# A methionine ridge on a single-stranded DNA-binding protein

A methionine sits at the centre of this site, a long, flexible, apolar side chain on an exposed strand with an aspartate close by. The target is the single-stranded DNA-binding protein of a Bacteroidota bacterium, possibly one domain of it; proteins of this family coat and protect exposed single strands of DNA. The binder is a minibinder of 80 residues. Every structure and every verdict on binding below comes from structure prediction, and nothing has been measured.

Target sequence: MNSMRNRVQLIGHLGRDPECLEIGDRKLVKFSLATDQKFKNAEGEWETITTWHHVVAWGKIASQMEKVLTKGSEIMLEGKISNRSYEDKNGQKRYVSEIEVRDFMLIGYSRA

Starting binder sequence: GLPPEWFAYARDERGREVLIAESSEILDAPRKAYEFVKRNYSEDEIRRMVFRIVSKNGEAEVPLAEFMRNMELYLRLRAQ

Computed backbone of the complex, before any changes:
Amino acid sequence: MNSMRNRVQLIGHLGRDPECLEIGDRKLVKFSLATDQKFKNAEGEWETITTWHHVVAWGKIASQMEKVLTKGSEIMLEGKISNRSYEDKNGQKRYVSEIEVRDFMLIGYSRA
Amino acid sequence: GLPPEWFAYARDERGREVLIAESSEILDAPRKAYEFVKRNYSEDEIRRMVFRIVSKNGEAEVPLAEFMRNMELYLRLRAQ
């Protein structure tokens, strides 16, 4: 049973091919995932909000993602939020929120 | 158990939809949908239908045949 304390479920698509890296002995896959949310506004018209998520995967999951994901892949994933900071090349502290993948499923390709 | 949040549908050429799976778990819904389709739809029907997966926070649609092929790939990868 997965923990409910830090659990994210997303459905969306990739806007470009994933970036595949090795850090030490571990495989790392990184990509942006677009999620669309439709809502009805005050005028009764449908609108779409698109949110871009930074997604990362490590190890075996990363290897599986590298094998099957490309630009336009539509996926469902389960993961957790990781909020961290780092110092950029100019010495400035930067903050990033990432979704770390626990499991995923390719369902098709987005035509949007 | 938790209430369902993920709903999978098969839609025919006339726009009629059938709810084919639901779950509180994002990855369980497509697994159930895959099994339902295998048991209940012919290859001709699959080629003409659309898979739609829905939650309150988003939705996606793909040709049902494409969904079925990708699920078979997923299952094969997991069997390794």

## The starting interface

The central methionine is the target's M105. In the starting design it meets the binder's L27, P30 and R31 from helix 1, and M71 and Y74 from helix 3. A second target methionine, M76, lies against W6, I26, L27, P30 and I53. The target's D103 forms salt bridges with the binder's R31 and R78. At one edge, the binder's E25 pairs with the target's R7 but also lies near the target's E78, which carries the same charge. Each mutant below is compared with the working design, the best binder so far by prediction.

## Outer loops, helix 1 and the strand edge

The first mutant carries K to Y at position 56, in a loop where K56 has no steady contact with the target. When the swap is introduced into the working design, predicted binding to the target holds steady, and the working design stays as it is. Y56 finds no steady contact either, so the side chain is probably too remote to matter much.

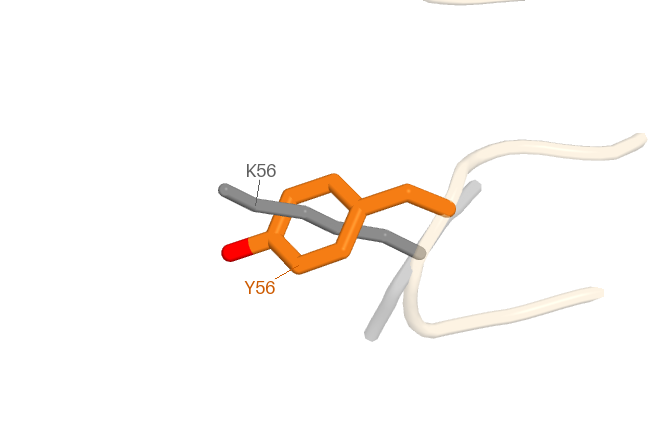
Close-up of K to Y at position 56, with the old side chain in gray and the new one in orange; no target residue is close enough to be drawn. Here and below, any dashes link polar atoms that lie close in one sampled model; some don't hold up in repeat predictions, and the text doesn't count them.

The next mutant combines E to Y at position 25, G to E at position 58 and N to M at position 70. E25 holds the salt bridge with the target's R7, G58 on strand 4 only grazes the target's I11 and D36, and N70 on helix 3 lies against L106 and I107 while its side chain hydrogen-bonds to the backbone of I107. Introduced together, the swaps have no clear effect on predicted binding, and they are not kept. Y25 rests on R7, E58 still only grazes the target, and M70 keeps its apolar contacts but loses the hydrogen bond. Gains and losses may offset one another.

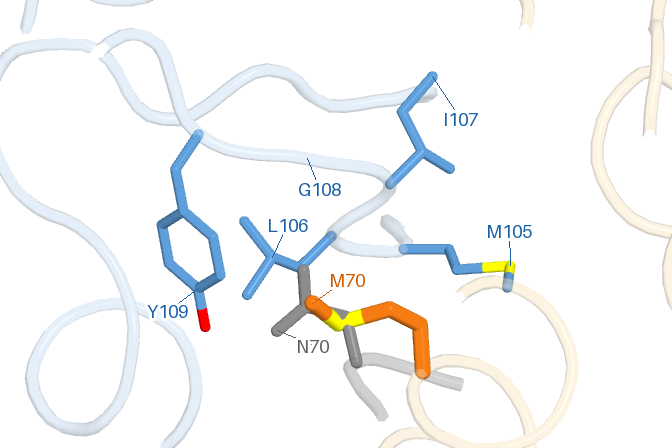
Close-up of N to M at position 70, with the target's M105, L106, I107, G108 and Y109.

Another triple mutant brings W to N at position 6, I to H at position 26 and P to V at position 30. W6 hydrogen-bonds to the target's Q9 and covers I11 and M76; I26 makes a backbone hydrogen bond to Q9 and lies against Q9, L10, M76 and L77; P30 rests on M76 and M105. By the model's reckoning, this variant is a far weaker binder than the working design, which stands. The prediction no longer settles on a reliable placement, so no new contacts can be read. N and H are more polar than the residues they replace, which may suit this apolar surface poorly, but the three swaps cannot be separated.

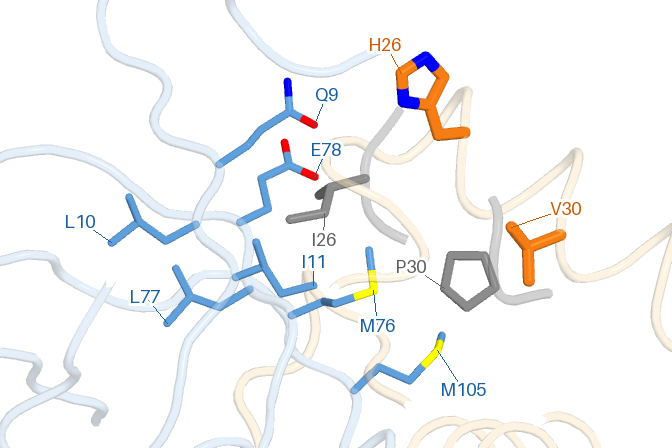
Close-up of I to H at position 26 and P to V at position 30, laid onto the earlier design's pose, with the target's Q9, L10, I11, M76, L77, E78 and M105.

L to Q at position 27 is tested alone. L27, on helix 1, reaches the target's M76, D103, F104 and M105. The swap makes predicted binding much weaker, and L27 is retained. Q27 only grazes D103 and M105, and the neighbouring I26 loses its backbone hydrogen bond to Q9. A polar amide is likely a poor replacement for an apolar side chain between two methionines.

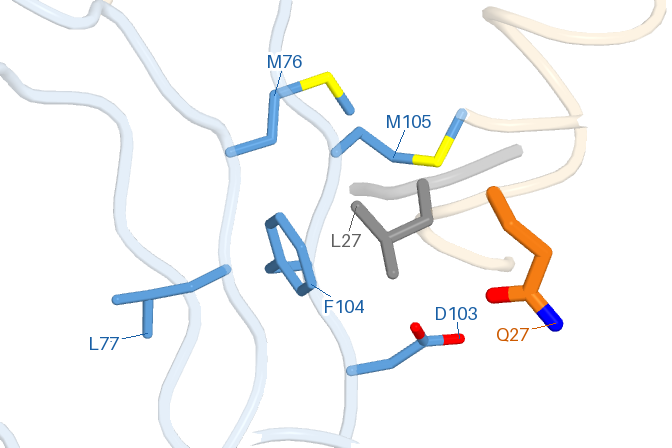
Close-up of L to Q at position 27, with the target's M76, L77, D103, F104 and M105.

The following mutant joins E to K at position 25, G to D at position 58 and L to M at position 77. E25 and G58 have the contacts already described, while L77, near the end of helix 3, lightly touches the target's Q64, K67 and V68. With these swaps, the binder likely ranks below the working design, which is unchanged. M77 gains contact with all three residues and a backbone hydrogen bond to Q64, and D58 now meets I11, yet L27 and R31 both lose contact with M105. The positive K25 near the positive R7 may contribute, though nothing here isolates it.

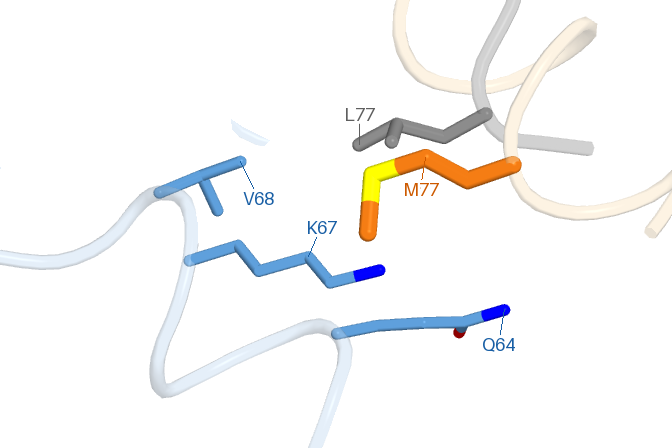
Close-up of L to M at position 77, with the target's Q64, K67 and V68.

## The charged edge at position 25 and the start of helix 1

E to D at position 25 shortens the acid but keeps its charge. E25 has both its salt bridge to the target's R7 and its unfavourable proximity to the target's E78. When the swap is introduced into the working design, predicted binding stays about level, and E25 remains. D25 loses the salt bridge and still sits near E78. The bond to R7 therefore seems to contribute little on balance.

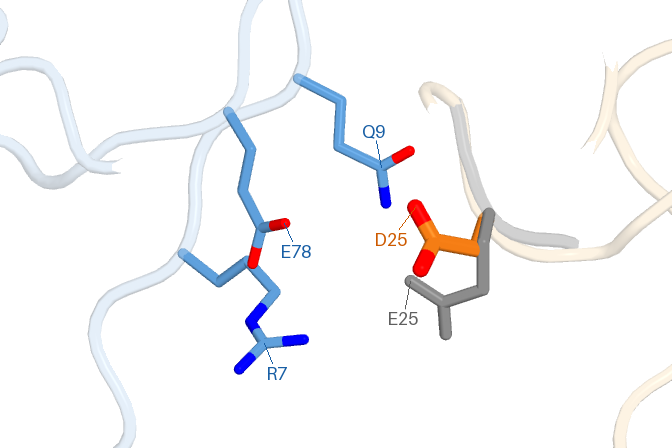
Close-up of E to D at position 25, with the target's R7, Q9 and E78.

A triple mutant then carries R to I at position 31, I to K at position 53 and Y to F at position 74. R31 pairs with the target's D103 and lies along M105, I53 on strand 3 covers M76, and Y74 rests on M105. Introduced into this binder, the three swaps severely impair predicted binding, and none is kept. The model offers no dependable pose to interpret. Losing a positive partner for D103 and placing a charge beside M76 are both plausible causes, but they arrive together.

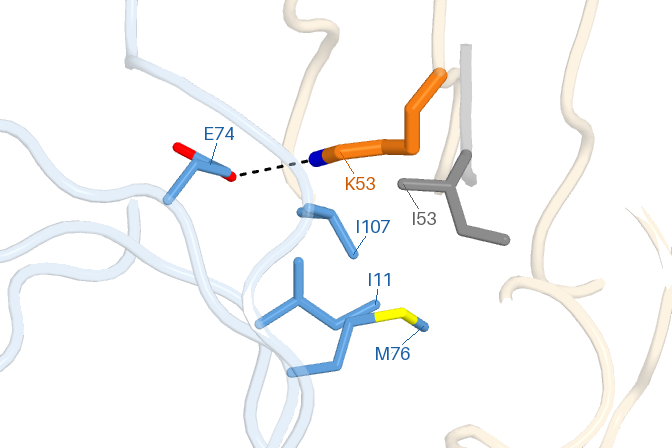
Close-up of I to K at position 53, with the target's I11, E74, M76 and I107.

E to G at position 25 removes the side chain that stands between the target's R7 and E78. By the model's reckoning, this variant is a stronger binder than the working design, so G25 is carried forward. G25 only grazes R7 and Q9. Elsewhere F67 gains contact with M105 and Y74 with D103, while W6 loses M76 and R31 loses M105. Relief from the like charge of E78 is a likely reason, consistent with D25, which keeps that charge and brings no gain.

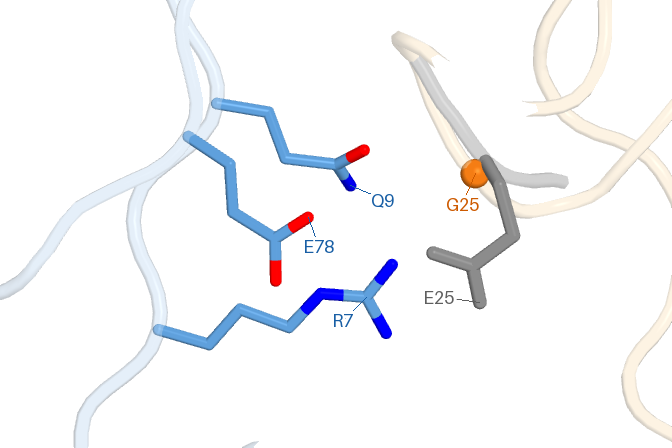
Close-up of E to G at position 25, with the target's R7, Q9 and E78.

D to E at position 28 lengthens an acid on helix 1 that has no steady contact with the target. The swap makes predicted binding weaker, and D28 stays. E28 has no steady contact either. F67 loses M105 and Y74 loses D103, while W6 regains M76; these shifts accompany the result, but the contacts do not show how position 28 causes them.

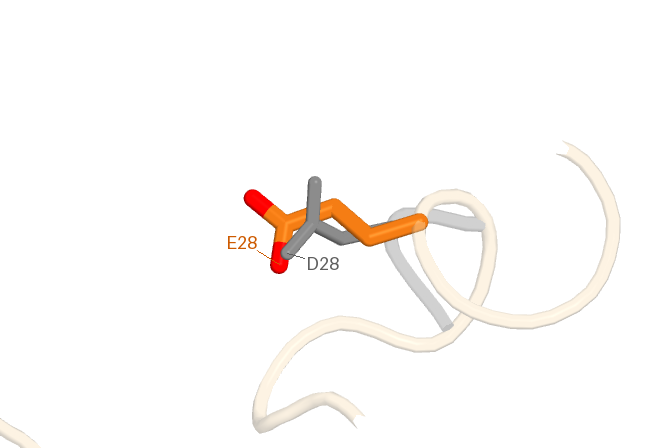
Close-up of D to E at position 28; no target residue is close enough to be drawn.

## Helix 3 and the surfaces that flank it

The next mutant combines L to M at position 2, Y to F at position 74 and L to F at position 77. In the working design L2 touches the target's M4, Y74 hydrogen-bonds to D103 and lies against D103, F104 and M105, and L77 rests on Q64 with a backbone hydrogen bond to it. With these swaps, the binder likely ranks below the working design, which is kept. M2 loses its contact, F74 keeps F104 and M105 but not D103, and F77 covers Q64 and K67. F74 has no hydroxyl to bond with D103, which may matter, though the other swaps cloud the reading.

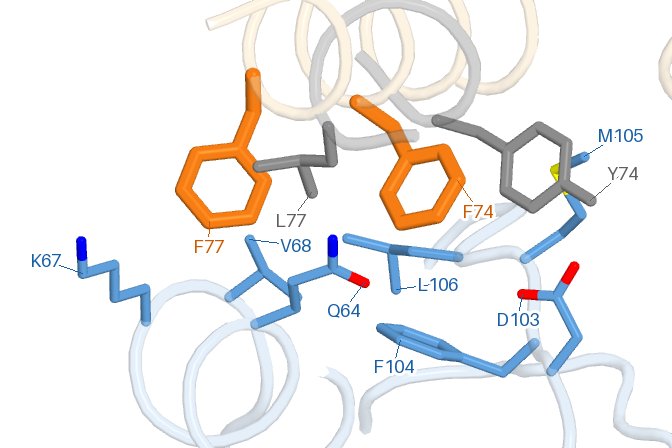
Close-up of Y to F at position 74 and L to F at position 77, with the target's Q64, K67, V68, D103, F104, M105 and L106.

E to W at position 59, L to I at position 73 and L to A at position 77 come together. E59 only grazes the target's I11 and E74, L73 lies against V68, and L77 contacts Q64 as before. When these swaps enter the working design, predicted binding is roughly unchanged, and they are set aside. W59 adds no firm contact, I73 loses V68, and A77 still rests on Q64 without the backbone hydrogen bond. These outer contacts may each carry little weight, or small effects may cancel.

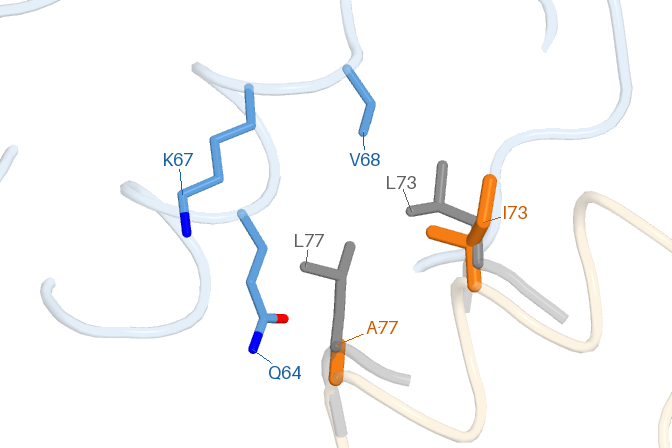
Close-up of L to A at position 77 and L to I at position 73, with the target's Q64, K67 and V68.

Q to E at position 80 adds a negative charge in the loop after helix 3, where Q80 makes a backbone hydrogen bond to the target's K60. Introduced into this binder, the swap impairs predicted binding, and Q80 remains. E80 does form a salt bridge with the target's K67, but the bond to K60 goes, as do the contacts of F67 with M105 and Y74 with D103. The new charge pair apparently does not repay those losses.

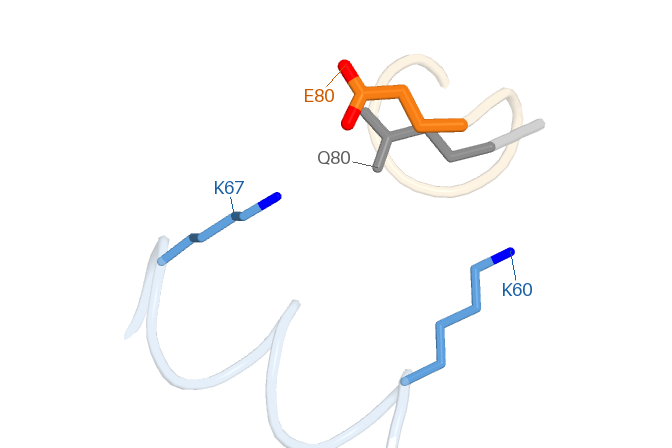
Close-up of Q to E at position 80, with the target's K60 and K67.

P to L at position 30 returns to helix 1, where P30 touches both M76 and M105. By the model's reckoning, this variant is a far weaker binder than the working design, which stands. L30 still reaches both methionines, so lost contact there is not the explanation. Its greater bulk may crowd the space between the two chains.

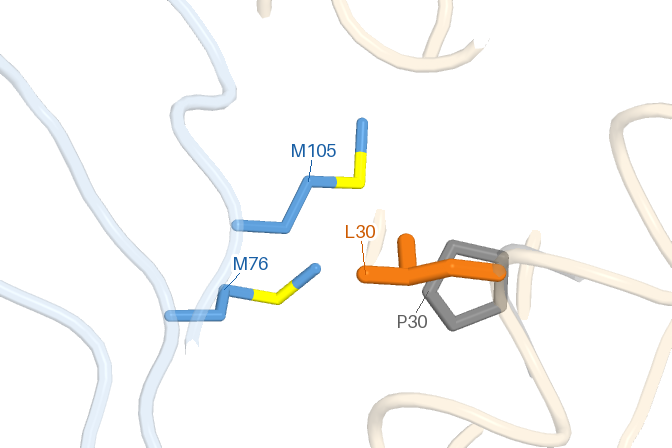
Close-up of P to L at position 30, with the target's M76 and M105.

L to D at position 77 exchanges an apolar side chain for an acid opposite the target's Q64. The swap makes predicted binding weaker, and L77 is retained. D77 pairs with K67 but gives up Q64, while L73 loses V68 and F67 loses M105. As at position 80, a salt bridge to K67 seems not to compensate for the contacts lost.

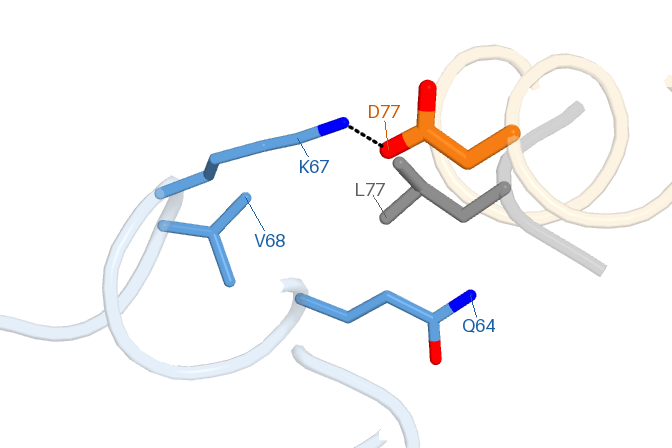
Close-up of L to D at position 77, with the target's Q64, K67 and V68.

I to P at position 26 tests the residue that joins a backbone hydrogen bond to Q9 with contacts to Q9, L10 and M76. With this swap, the binder likely ranks far below the working design, and I26 is kept. P26 lies against Q9 and E78 only, and the backbone hydrogen bond is gone. Proline's backbone has less capacity for hydrogen bonding, which probably accounts for part of the loss.

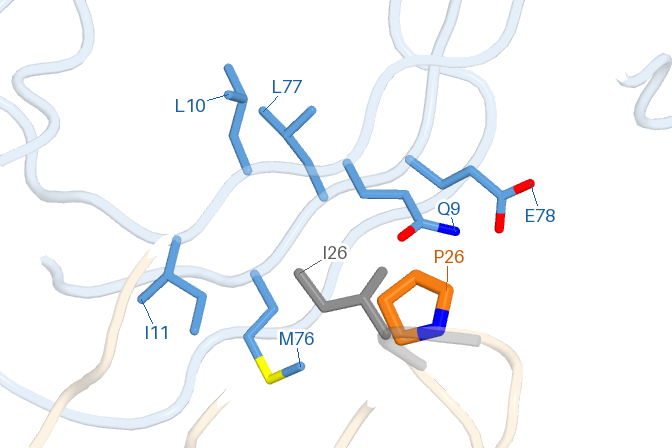
Close-up of I to P at position 26, with the target's Q9, L10, I11, M76, L77 and E78.

A further triple mutant carries E to P at position 59, E to R at position 66 and M to S at position 71. E59 grazes I11 and E74, E66 grazes I107, G108 and Y109, and M71 covers M105. When the swaps are introduced into the working design, predicted binding declines sharply, and all three are dropped. P59 has no steady contact, R66 comes near the target's like-charged R111, and S71 only brushes M105. A small polar side chain opposite M105 may be costly, but its share cannot be isolated.

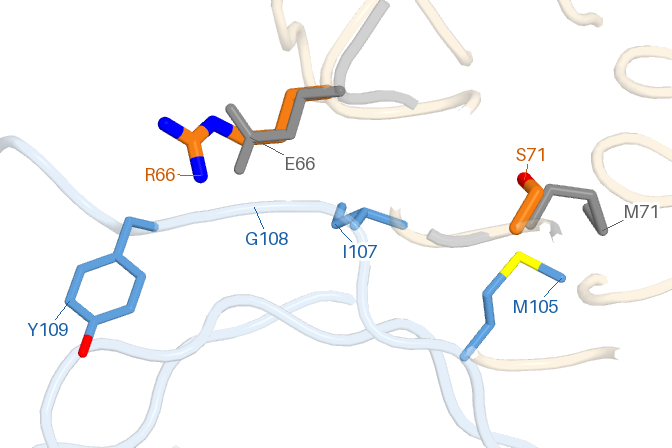
Close-up of E to R at position 66 and M to S at position 71, with the target's M105, I107, G108 and Y109.

## Between the methionines and beside D103

P to A at position 30 trims the residue that lies against the target's M76 and M105. Introduced into this binder, the swap improves predicted binding, and A30 is carried forward. A30 only skims the two methionines, while W6 gains contact with Q9, and I26 gains I11 and a backbone hydrogen bond to E78. A small side chain probably lets the neighbouring residues settle closer.

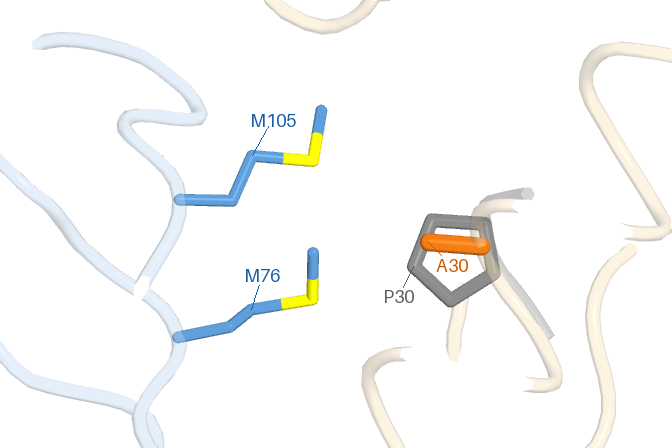
Close-up of P to A at position 30, with the target's M76 and M105.

Y to F at position 74 now stands alone. Y74 hydrogen-bonds to D103 and lies against D103, F104 and M105. By the model's reckoning, this variant is a weaker binder than the working design, which keeps Y74. F74 holds all three neighbours and loses only the hydrogen bond, so a polar link to D103 appears to be worth having.

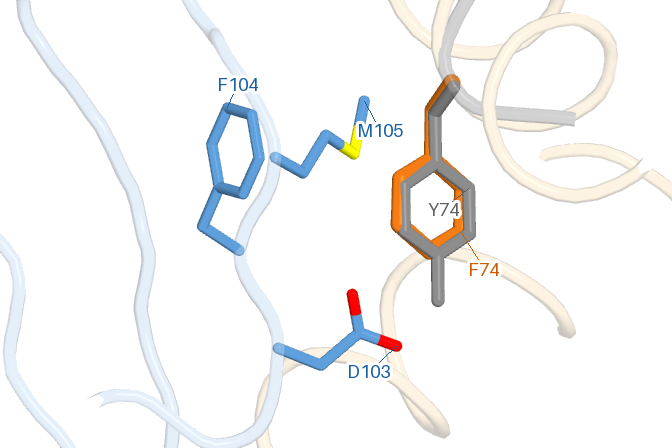
Close-up of Y to F at position 74, with the target's D103, F104 and M105.

The next mutant joins K to R at position 56, G to A at position 58 and Y to K at position 74. K56 has no steady contact, G58 only grazes I11, and Y74 has the contacts just described. Together the swaps make predicted binding stronger, and all three are carried forward. R56 and A58 leave their local contacts unchanged. K74 forms a salt bridge with D103, its side chain hydrogen-bonds to the backbone of F104, and it still lies along M105. A positive charge suits D103, a likely but unisolated reason for the gain.

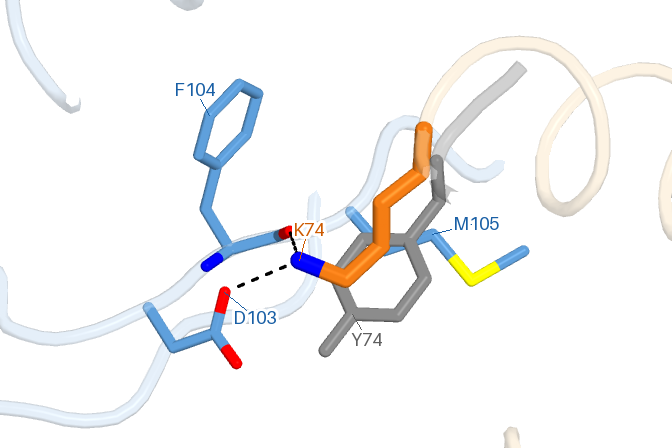
Close-up of Y to K at position 74, with the target's D103, F104 and M105.

## The complete interface

This mutant is the best design overall, predicted to bind far better than the starting one. It differs from the start by G25, A30, R56, A58 and K74.

Final binder sequence: GLPPEWFAYARDERGREVLIAESSGILDAARKAYEFVKRNYSEDEIRRMVFRIVSRNAEAEVPLAEFMRNMELKLRLRAQ

In its confident predicted interface, W6 and I26 hold Q9 and cover I11, and L27 spans M76, L77, D103, F104 and M105. K74 and R78 both pair with D103, and N70 hydrogen-bonds to the backbone of L106 and I107.

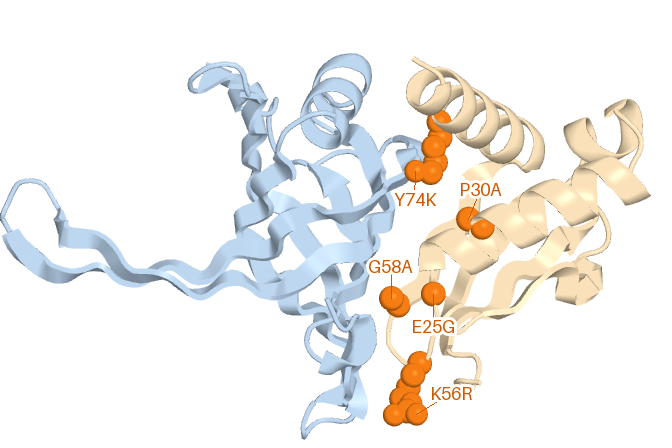
The whole final complex, with the target in pale blue, the binder in pale orange, and the side chains that differ from the start as orange spheres.

## What this target wants from a binder

The predictions favor an apolar core facing M76 and M105. Position 27 wants leucine, since glutamine there is costly. Position 26 wants isoleucine with its backbone free to bond to Q9; proline fails alone, and histidine appears only in a failed combination. Position 30 wants a small side chain: alanine is favored over proline, leucine is strongly disfavored, and valine is tested only in company. W6, I53 and M71 probably belong to the same core, but their replacements are never tested alone.

Beside D103, position 74 wants a side chain that can make a polar link while lying along M105. Tyrosine is favored over phenylalanine, and lysine looks better still, though it arrives with two other swaps. At position 25, near both R7 and E78, glycine is favored over either acid.

At the far end of helix 3, the predictions favor leucine at position 77 over aspartate and glutamine at position 80 over glutamate, even though both acids pair with K67. The things to avoid are polar side chains in the methionine core, bulk at position 30, and a new salt bridge bought at the expense of established contacts. Position 28 adds a caution: even a residue without steady contact can alter the predicted outcome.